# Fitting a minibinder to a bacterial asparaginase

The surface that this binder covers on a bacterial asparaginase is made up of a helix, the acidic loop that follows it, and the neighboring strands. Hydrophobic side chains lie between helix and strands, with charged residues around them. The binder, a 70-residue miniprotein, meets this surface with two helices.

Target sequence: MRRIILITTGGTIEKTYDESTGELANRHSIVRKMLGRLRLEDTEVSILELMHKDSLLLTPFDRAKVVDVVRTFGAEDTAGETTGIVVLHGTDTLHETGELLFSSIPSPQLPIVLTGALRPYEMKKSDALQNLTEAIFAAGLLSPGVYCVAHGRVLPFPGVVKDRARGTFVRS

Starting binder sequence: MSEIIEELQEILRALRRIAFALADEEEKTGDPRVKELIEIVLEAAAYVNAALDVARFLKREEDRRSGIGQ

The two are predicted to dock like this:
């Protein structure tokens, strides 16, 4: 049994058509809807909704909170049952959080995978379901470390940045 | 320090279980007071992480001193 912890922080991957008005039904997040579309054998996904922010609005305090929660859920636990941790994050500053995770957790005991989306799930040509699926799968297979997983690629930190011209992530 | 580090890690595992139990409760009920309790539990876990940092530093100092004292 793979045990994946999914920590959500906001960003486009979590947006729905009505999010900007505050009219969302809190009990039916888009993340849970996306997970309901997946067939995940031998996999248990536990969700922690940590914050709901545009990544351009994240403070250093918010990023430190992500680090603390990743540590809490087993990133440094040699005897823990967690297989991997996925962090859903807005793409614009995802690399800042990834670098902080890399520097703050130098000996992780599991893969820590960050991902996000350029287009919300409900939009045509959305990458949200793809990136969520790839991140969960990668978090069950990768060696311990910090990674960005999106658009069919696994990019290990340090040195991941967003290439805005290509609309994807690259290693620098 | 090894025993203290293990005890602190065990506390962290307990807080983790509580946080997930509360997250399940919050999903079922939508009660904002449950969400507030989750935040308190996560703050407690942050203090345990800080304690682990200090304990691990002291452990590294113990190991360095033992290696120097040979």
């Amino acid at each position: 049994m793979r045990r994946i912890i999914l920590i959500t922080t906001g960003g486009t991957i979590e947006k729905t058509y009505d999010e900007s008005t505050g009219e969302l039904a809190n009990r039916h997040s888009i993340v849970r809807k996306m997970l309901g579309r997946l067939r995940l054998e031998d996999t248990e996904v536990s969700i922690l909704e940590l914050m709901h922010k545009d990544s351009l609005l994240l403070t250093p305090f918010d990023r430190a909170k992500v680090v603390d929660v990743v540590r809490t859920f087993g990133a440094e636990d040699t005897a823990g049952e967690t297989t991997g941790i996925v962090v859903l994050h807005g793409t614009d500053t995802l690399h800042e959080t990834g670098e902080l995770l890399f520097s703050s957790i130098p000996s992780p005991q599991l893969p820590i995978v960050l991902t996000g989306a350029l287009r919300p799930y409900e939009m045509k040509k959305s990458d949200a379901l793809q990136n969520l699926t790839e991140a969960i799968f990668a978090a069950g297979l990768l060696s311990p470390g910090v990674y960005c997983v999106a658009h069919g690629r696994v990019l290990p930190f340090p040195g991941v940045v967003k290439d805005r011209a290509r609309g994807t992530f690259v290693r620098s | 320090m090894s025993e203290i580090i293990e005890e602190l890690q065990e506390i962290l595992r307990a807080l983790r279980r509580i946080a997930f139990a509360l997250a399940d409760e919050e999903e079922k009920t939508g009660d904002p007071r449950v969400k507030e309790l989750i935040e308190i539990v996560l703050e407690a876990a942050a203090y345990v992480n800080a304690a682990l940092d200090v304990a691990r530093f002291l452990k590294r100092e113990e190991d360095r001193r033992s290696g120097i004292g040979q």

In the starting complex, the binder's A19, F20 and L42 gather around the target's F73. Binder helix 1 reaches the target's loop at D77 and, farther along, its R32. Binder helix 2 lies against the target's helix at D68, V69, R71 and T72.

All structures here are models, and every gain, loss or lack of change in binding is computed rather than measured. Each trial makes one replacement in the running best, initially the starting design, and is compared with it.

## Helix 2 at the target's strand and helix

Trial 1 makes the replacement K35R in binder helix 2, and predicted affinity rises. The lysine only grazes the target's E49, a strand residue, whereas the arginine donates a hydrogen bond to its backbone. Arginine's long side chain ends in a broad group of donors, which probably makes a backbone carbonyl easier to reach. K35R joins the running best.

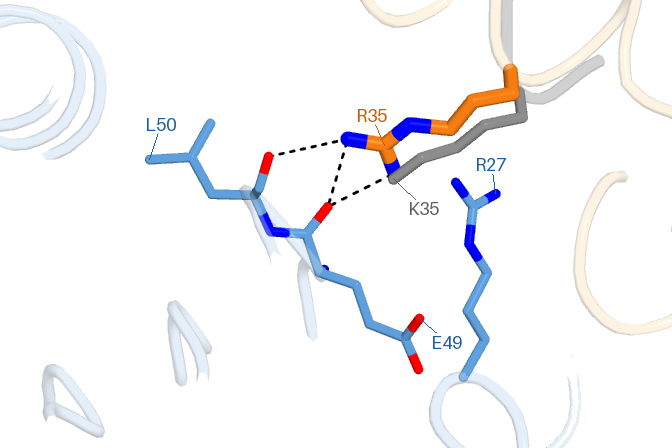
K35R with target residues R27, E49 and L50; in the close-ups, the old side chain is gray, the new one orange and the target's residues blue. Only one of the repeated predictions is pictured each time, with dashes for its possible hydrogen bonds; the text goes by what most predictions agree on, which may be fewer bonds.

Trial 2 tests D53E, farther along helix 2, and the predicted effect is strongly negative. The aspartate forms a salt bridge with the target's R71, but the glutamate hardly meets that residue. The charge is unchanged, so the extra methylene seems to misplace the carboxylate. Helix 1 also changes partners: the binder's L12 and R13 lose the target's T72 and D77, while its F20 and D24 gain the target's I47 and R32. D53 stays.

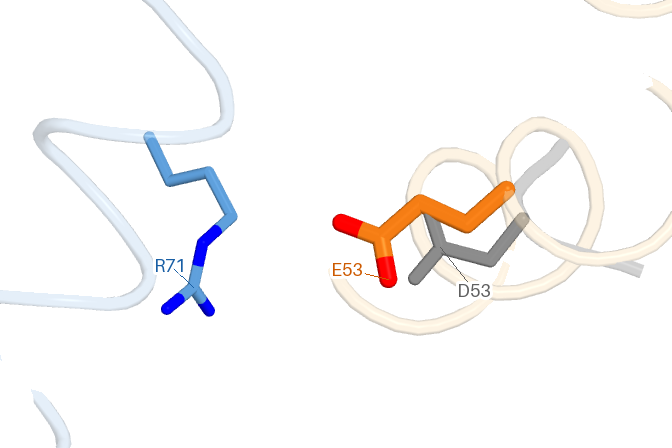
D53E beside the target's R71, with the old binder laid onto the new pose.

## Contacts around the acidic loop

In trial 3, L12R in helix 1 is predicted to be neutral. Like the leucine, the arginine packs against the target's T72. It adds a salt bridge with the target's E76, but also brings a positive charge near the target's R71. Attraction and repulsion may roughly cancel, and the running best keeps L12.

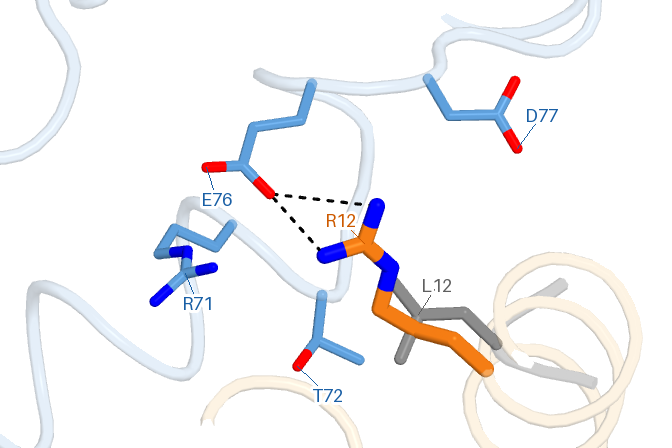
L12R with the target's R71, T72, E76 and D77.

Trial 4 brings R16T, one turn along the same helix, which is predicted to weaken binding severely. The arginine hydrogen-bonds to the backbone of the target's T72, packs against F73 and forms a salt bridge with D77. With threonine, the model finds no reliable placement for the binder, so there are no new contacts to inspect. A short, uncharged side chain presumably cannot span these partners. R16 is retained.

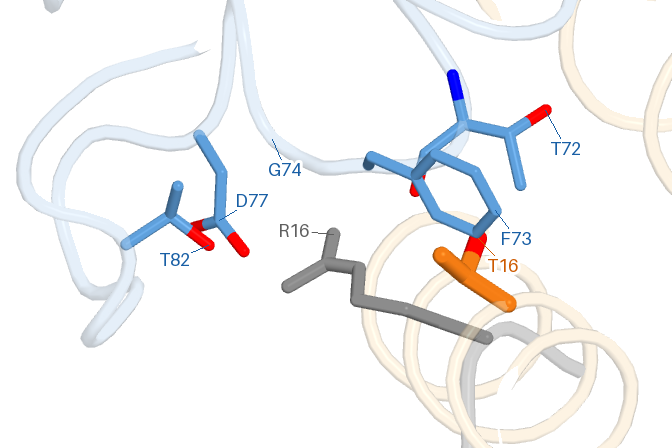
R16T laid onto the earlier design's pose, with the target's T72, F73, G74, D77 and T82.

Trial 5 returns to helix 2 with D53S, and predicted affinity falls sharply. Serine has no lasting contact with the target, so the salt bridge to R71 disappears. Much as with glutamate, the binder's Q9, L12 and R13 lose their contacts with the target's D77 and T72, while F20 and D24 find new ones. The two variants together suggest that this position needs both a negative charge and the right length, and that its salt bridge helps seat the whole binder. The aspartate remains.

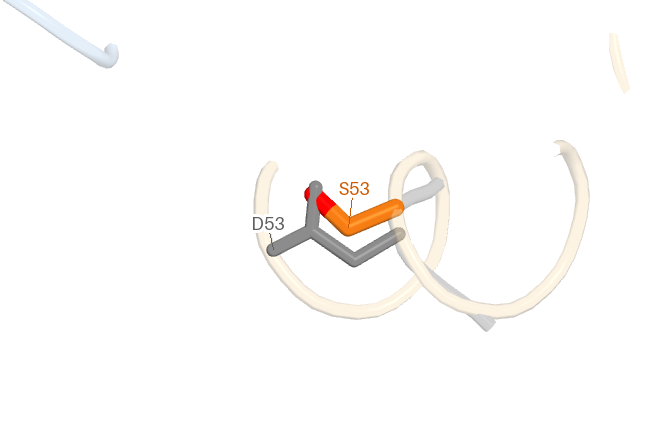
D53S with the old binder laid onto the new pose and no target residue near enough to be drawn.

For trial 6, Q9R in helix 1, the predicted effect is negative. The glutamine rests against the target's D77, and the arginine turns this into a salt bridge. However, the binder's R16 loses its own salt bridge with D77 and bonds to that residue's backbone instead, while the binder's L42 loses the target's L48. The new arginine appears to compete for a carboxylate already in use. Q9 is kept.

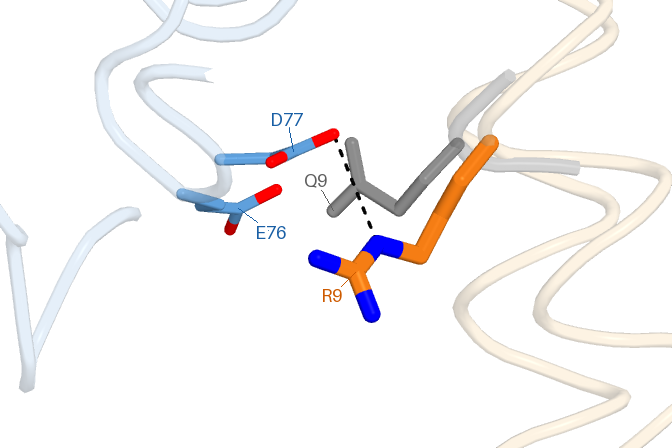
Q9R next to the target's E76 and D77.

## Charged side chains across the interface

Trial 7 reverses a charge in helix 2 with R35E and is predicted to be highly deleterious. The hydrogen bond to the backbone of the target's E49 is lost, and the glutamate finds no stable partner. The binder shifts, and its L42 comes away from the target's L48. A carboxylate cannot donate the bond that arginine does, and it may also be repelled by the acidic side chain of E49. The running best keeps R35.

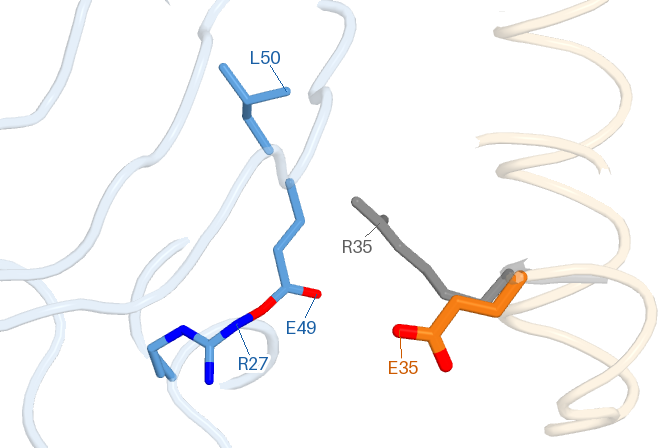
R35E with the target's R27, E49 and L50.

With R16Q in trial 8, predicted affinity falls. Glutamine preserves the hydrogen bond to the backbone of the target's T72 and the packing against F73, but it cannot form the salt bridge with D77. This separates the arginine's roles: a fairly long hydrogen-bond donor seems enough to hold the binder in place, which threonine does not, while the positive charge adds to predicted binding. R16 stays.

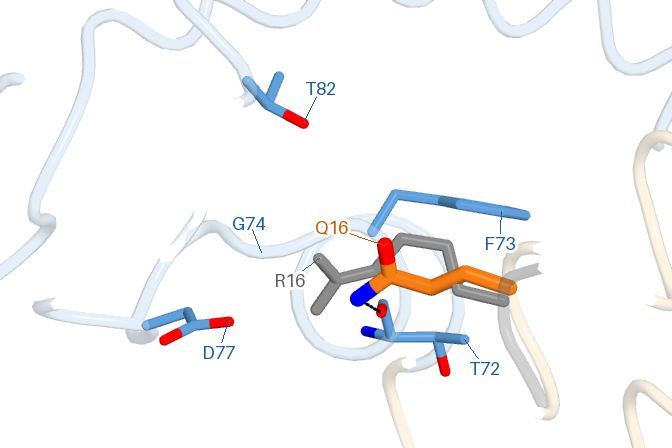
R16Q among the target's T72, F73, G74, D77 and T82.

Trial 9, E27Q at the far end of helix 1, leaves predicted affinity essentially unchanged. The glutamate packs against the target's R32 and forms a salt bridge with it. Glutamine keeps the packing and makes a hydrogen bond instead. A neutral polar partner apparently serves as well here, perhaps because water weakens charge pairs at the rim of an interface. The replacement is not carried forward.

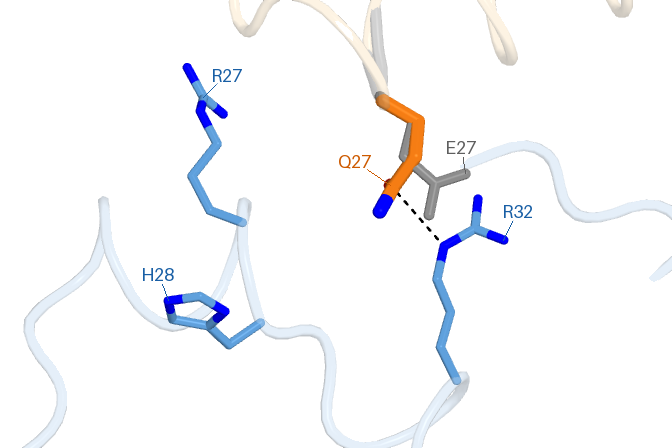
The binder's E27Q with the target's R27, H28 and R32.

## The hydrophobic patch and its borders

Trial 10 introduces F20Y in helix 1, which is predicted to strengthen binding. The phenylalanine packs against the target's I5, S46 and F73. Tyrosine keeps all of this, extends the packing to the target's R3 and E81, and hydrogen-bonds to its T82. The likely advantage is that the ring still covers the hydrophobic patch while the added hydroxyl finds a partner at the polar border. The running best now carries both K35R and F20Y.

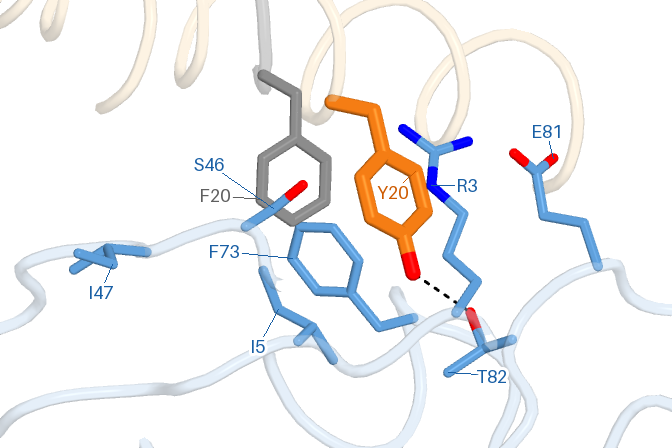
F20Y with the target's R3, I5, S46, I47, F73, E81 and T82.

In trial 11, Y47E in helix 2 has no appreciable predicted effect. Neither the tyrosine nor the glutamate makes sustained contact with the target, which probably explains why so large a chemical change matters so little. The binder keeps Y47.

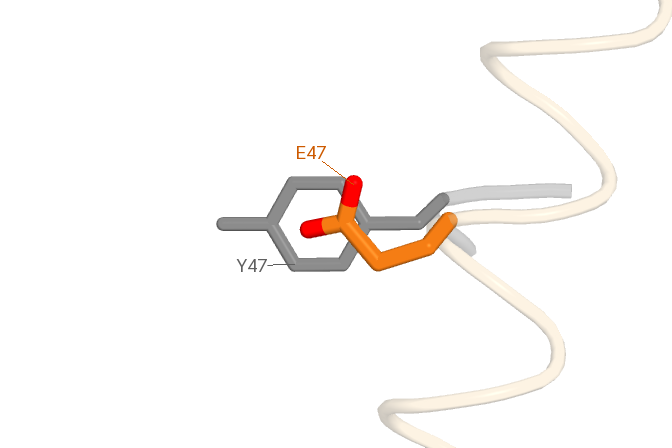
The binder's Y47E, with no target residue close enough to be drawn.

Trial 12 makes the replacement A45G in helix 2 and is predicted to be neutral. The alanine's methyl group packs against the target's T72, which glycine only brushes. Elsewhere, the binder's R16 gains a salt bridge with the target's E81. Either the methyl contributes little or the new contact offsets its loss, and this trial cannot tell which. A45 remains.

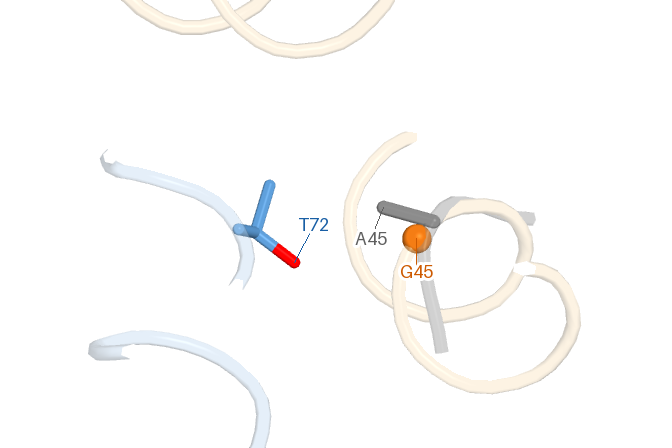
A45G beside the target's T72.

Trial 13 tests I38K, also in helix 2, and the replacement is predicted to weaken binding. The isoleucine makes only glancing contact with the target's L48, whereas the lysine hydrogen-bonds to the backbone of the target's E49. At the same time, the binder's Y20 loses its packing against the target's R3 and E81 and its hydrogen bond to T82. These are the contacts that came with tyrosine, and their loss plausibly outweighs the new bond. I38 is retained.

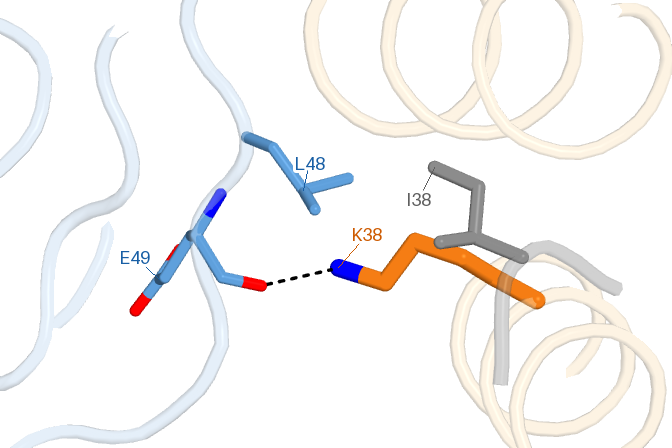
I38K with the target's L48 and E49.

## Along the target's helix

Trial 14 makes the replacement R16D in helix 1, and predicted affinity drops steeply. In the running best, the arginine engages the backbone of the target's T72 and the side chains of F73 and D77. With aspartate, no trustworthy model of the complex emerges. Aspartate is short, cannot donate the hydrogen bond and would put a negative charge near the acidic loop, any of which could contribute. The arginine is kept.

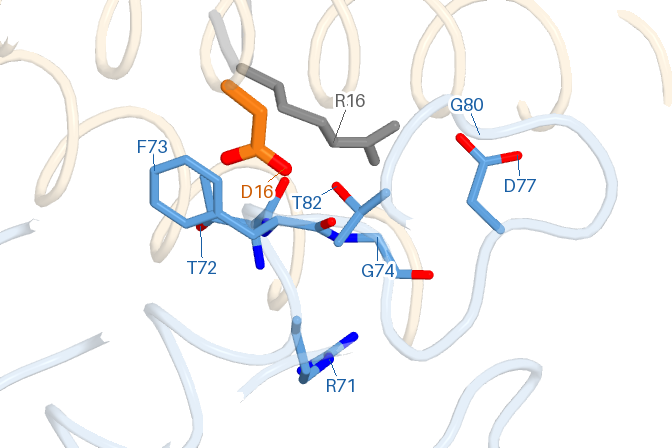
R16D laid onto the earlier design's pose, with target residues including T72, F73 and D77.

In trial 15, N49Q in helix 2 is predicted to be deleterious. The binder's asparagine hydrogen-bonds to the target's T72 and to the backbone of D68, packs against R71, and bonds to R71 through its own backbone. Glutamine keeps only the packing. The binder's L12 and L42 also lose the target's T72 and V69, although its R35 gains a salt bridge with the target's E49. As at position 53, an extra methylene seems to spoil a close polar fit. N49 stays.

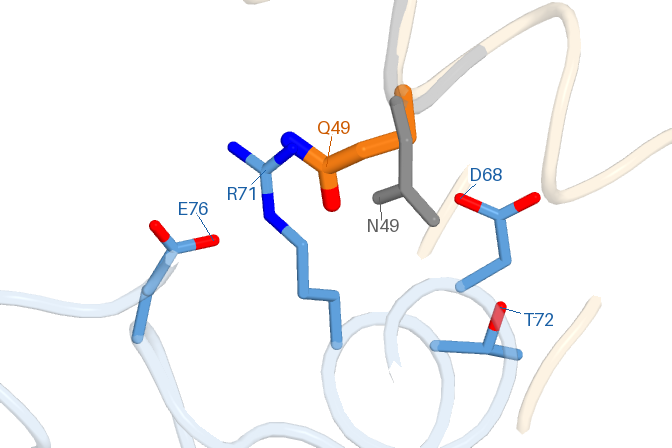
The binder's N49Q with the target's D68, R71, T72 and E76.

Trial 16 tests R16V in helix 1, and the predicted effect is strongly negative. The arginine's contacts with the target's T72, F73 and D77 give way to a binder that cannot be placed with confidence. Valine is hydrophobic, but it is short and has neither a side-chain donor nor a charge. Since threonine and aspartate behave alike and glutamine costs less, reach appears important here. R16 remains.

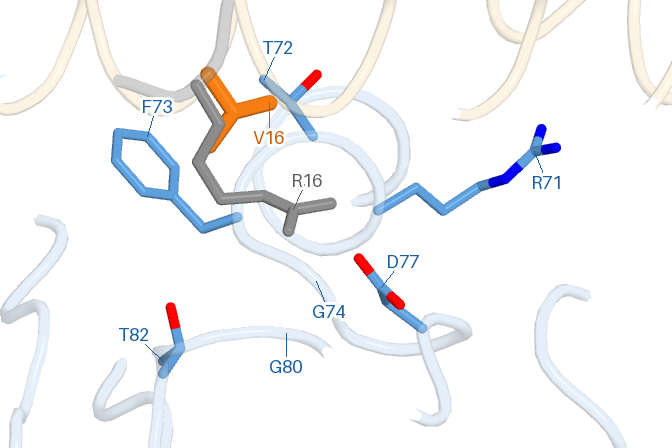
R16V laid onto the earlier design's pose, with target residues including T72, F73 and D77.

## The assembled interface

The best design overall is the one from trial 10, which carries K35R and F20Y. It is predicted to bind more strongly than the starting design, and its interface is modelled with confidence.

Final binder sequence: MSEIIEELQEILRALRRIAYALADEEEKTGDPRVRELIEIVLEAAAYVNAALDVARFLKREEDRRSGIGQ

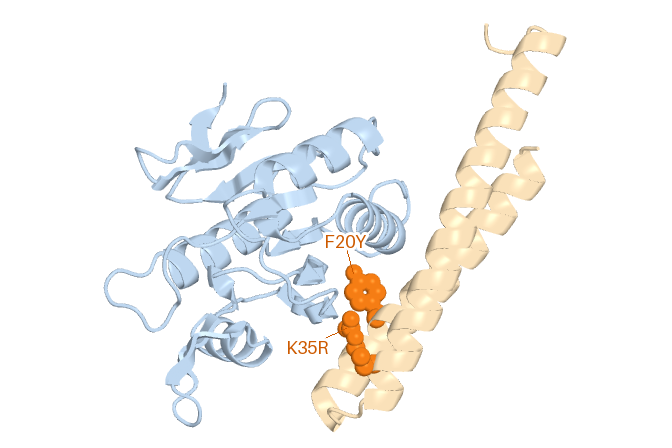
The whole final complex, with the target pale blue, the binder pale orange and the side chains changed by K35R and F20Y as orange spheres.

## What this surface asks of a binder

On helix 1, the predictions favor arginine at position 16, where a long, positive donor links the target's T72 backbone, F73 and D77. At position 20 they favor tyrosine, whose ring covers the target's I5 and F73 while its hydroxyl reaches T82.

On helix 2, they favor arginine at position 35, facing the backbone of the target's E49, and short polar side chains against the target's helix: asparagine at 49 for D68, R71 and T72, and aspartate at 53 for R71. The binder's A19, L42 and A46 supply further packing but are untested. Positions 12, 27, 45 and 47 each tolerate the one replacement tried, without predicted gain.

The predictions argue against shortening the side chain or removing the charge at 16, placing an acid at 35, lengthening 49 or 53, and removing the charge at 53. They also disfavor arginine at 9 and lysine at 38, each of which makes a new bond while an existing contact is lost elsewhere. On this surface, the favored replacements add a hydrogen bond and leave the main contacts in place.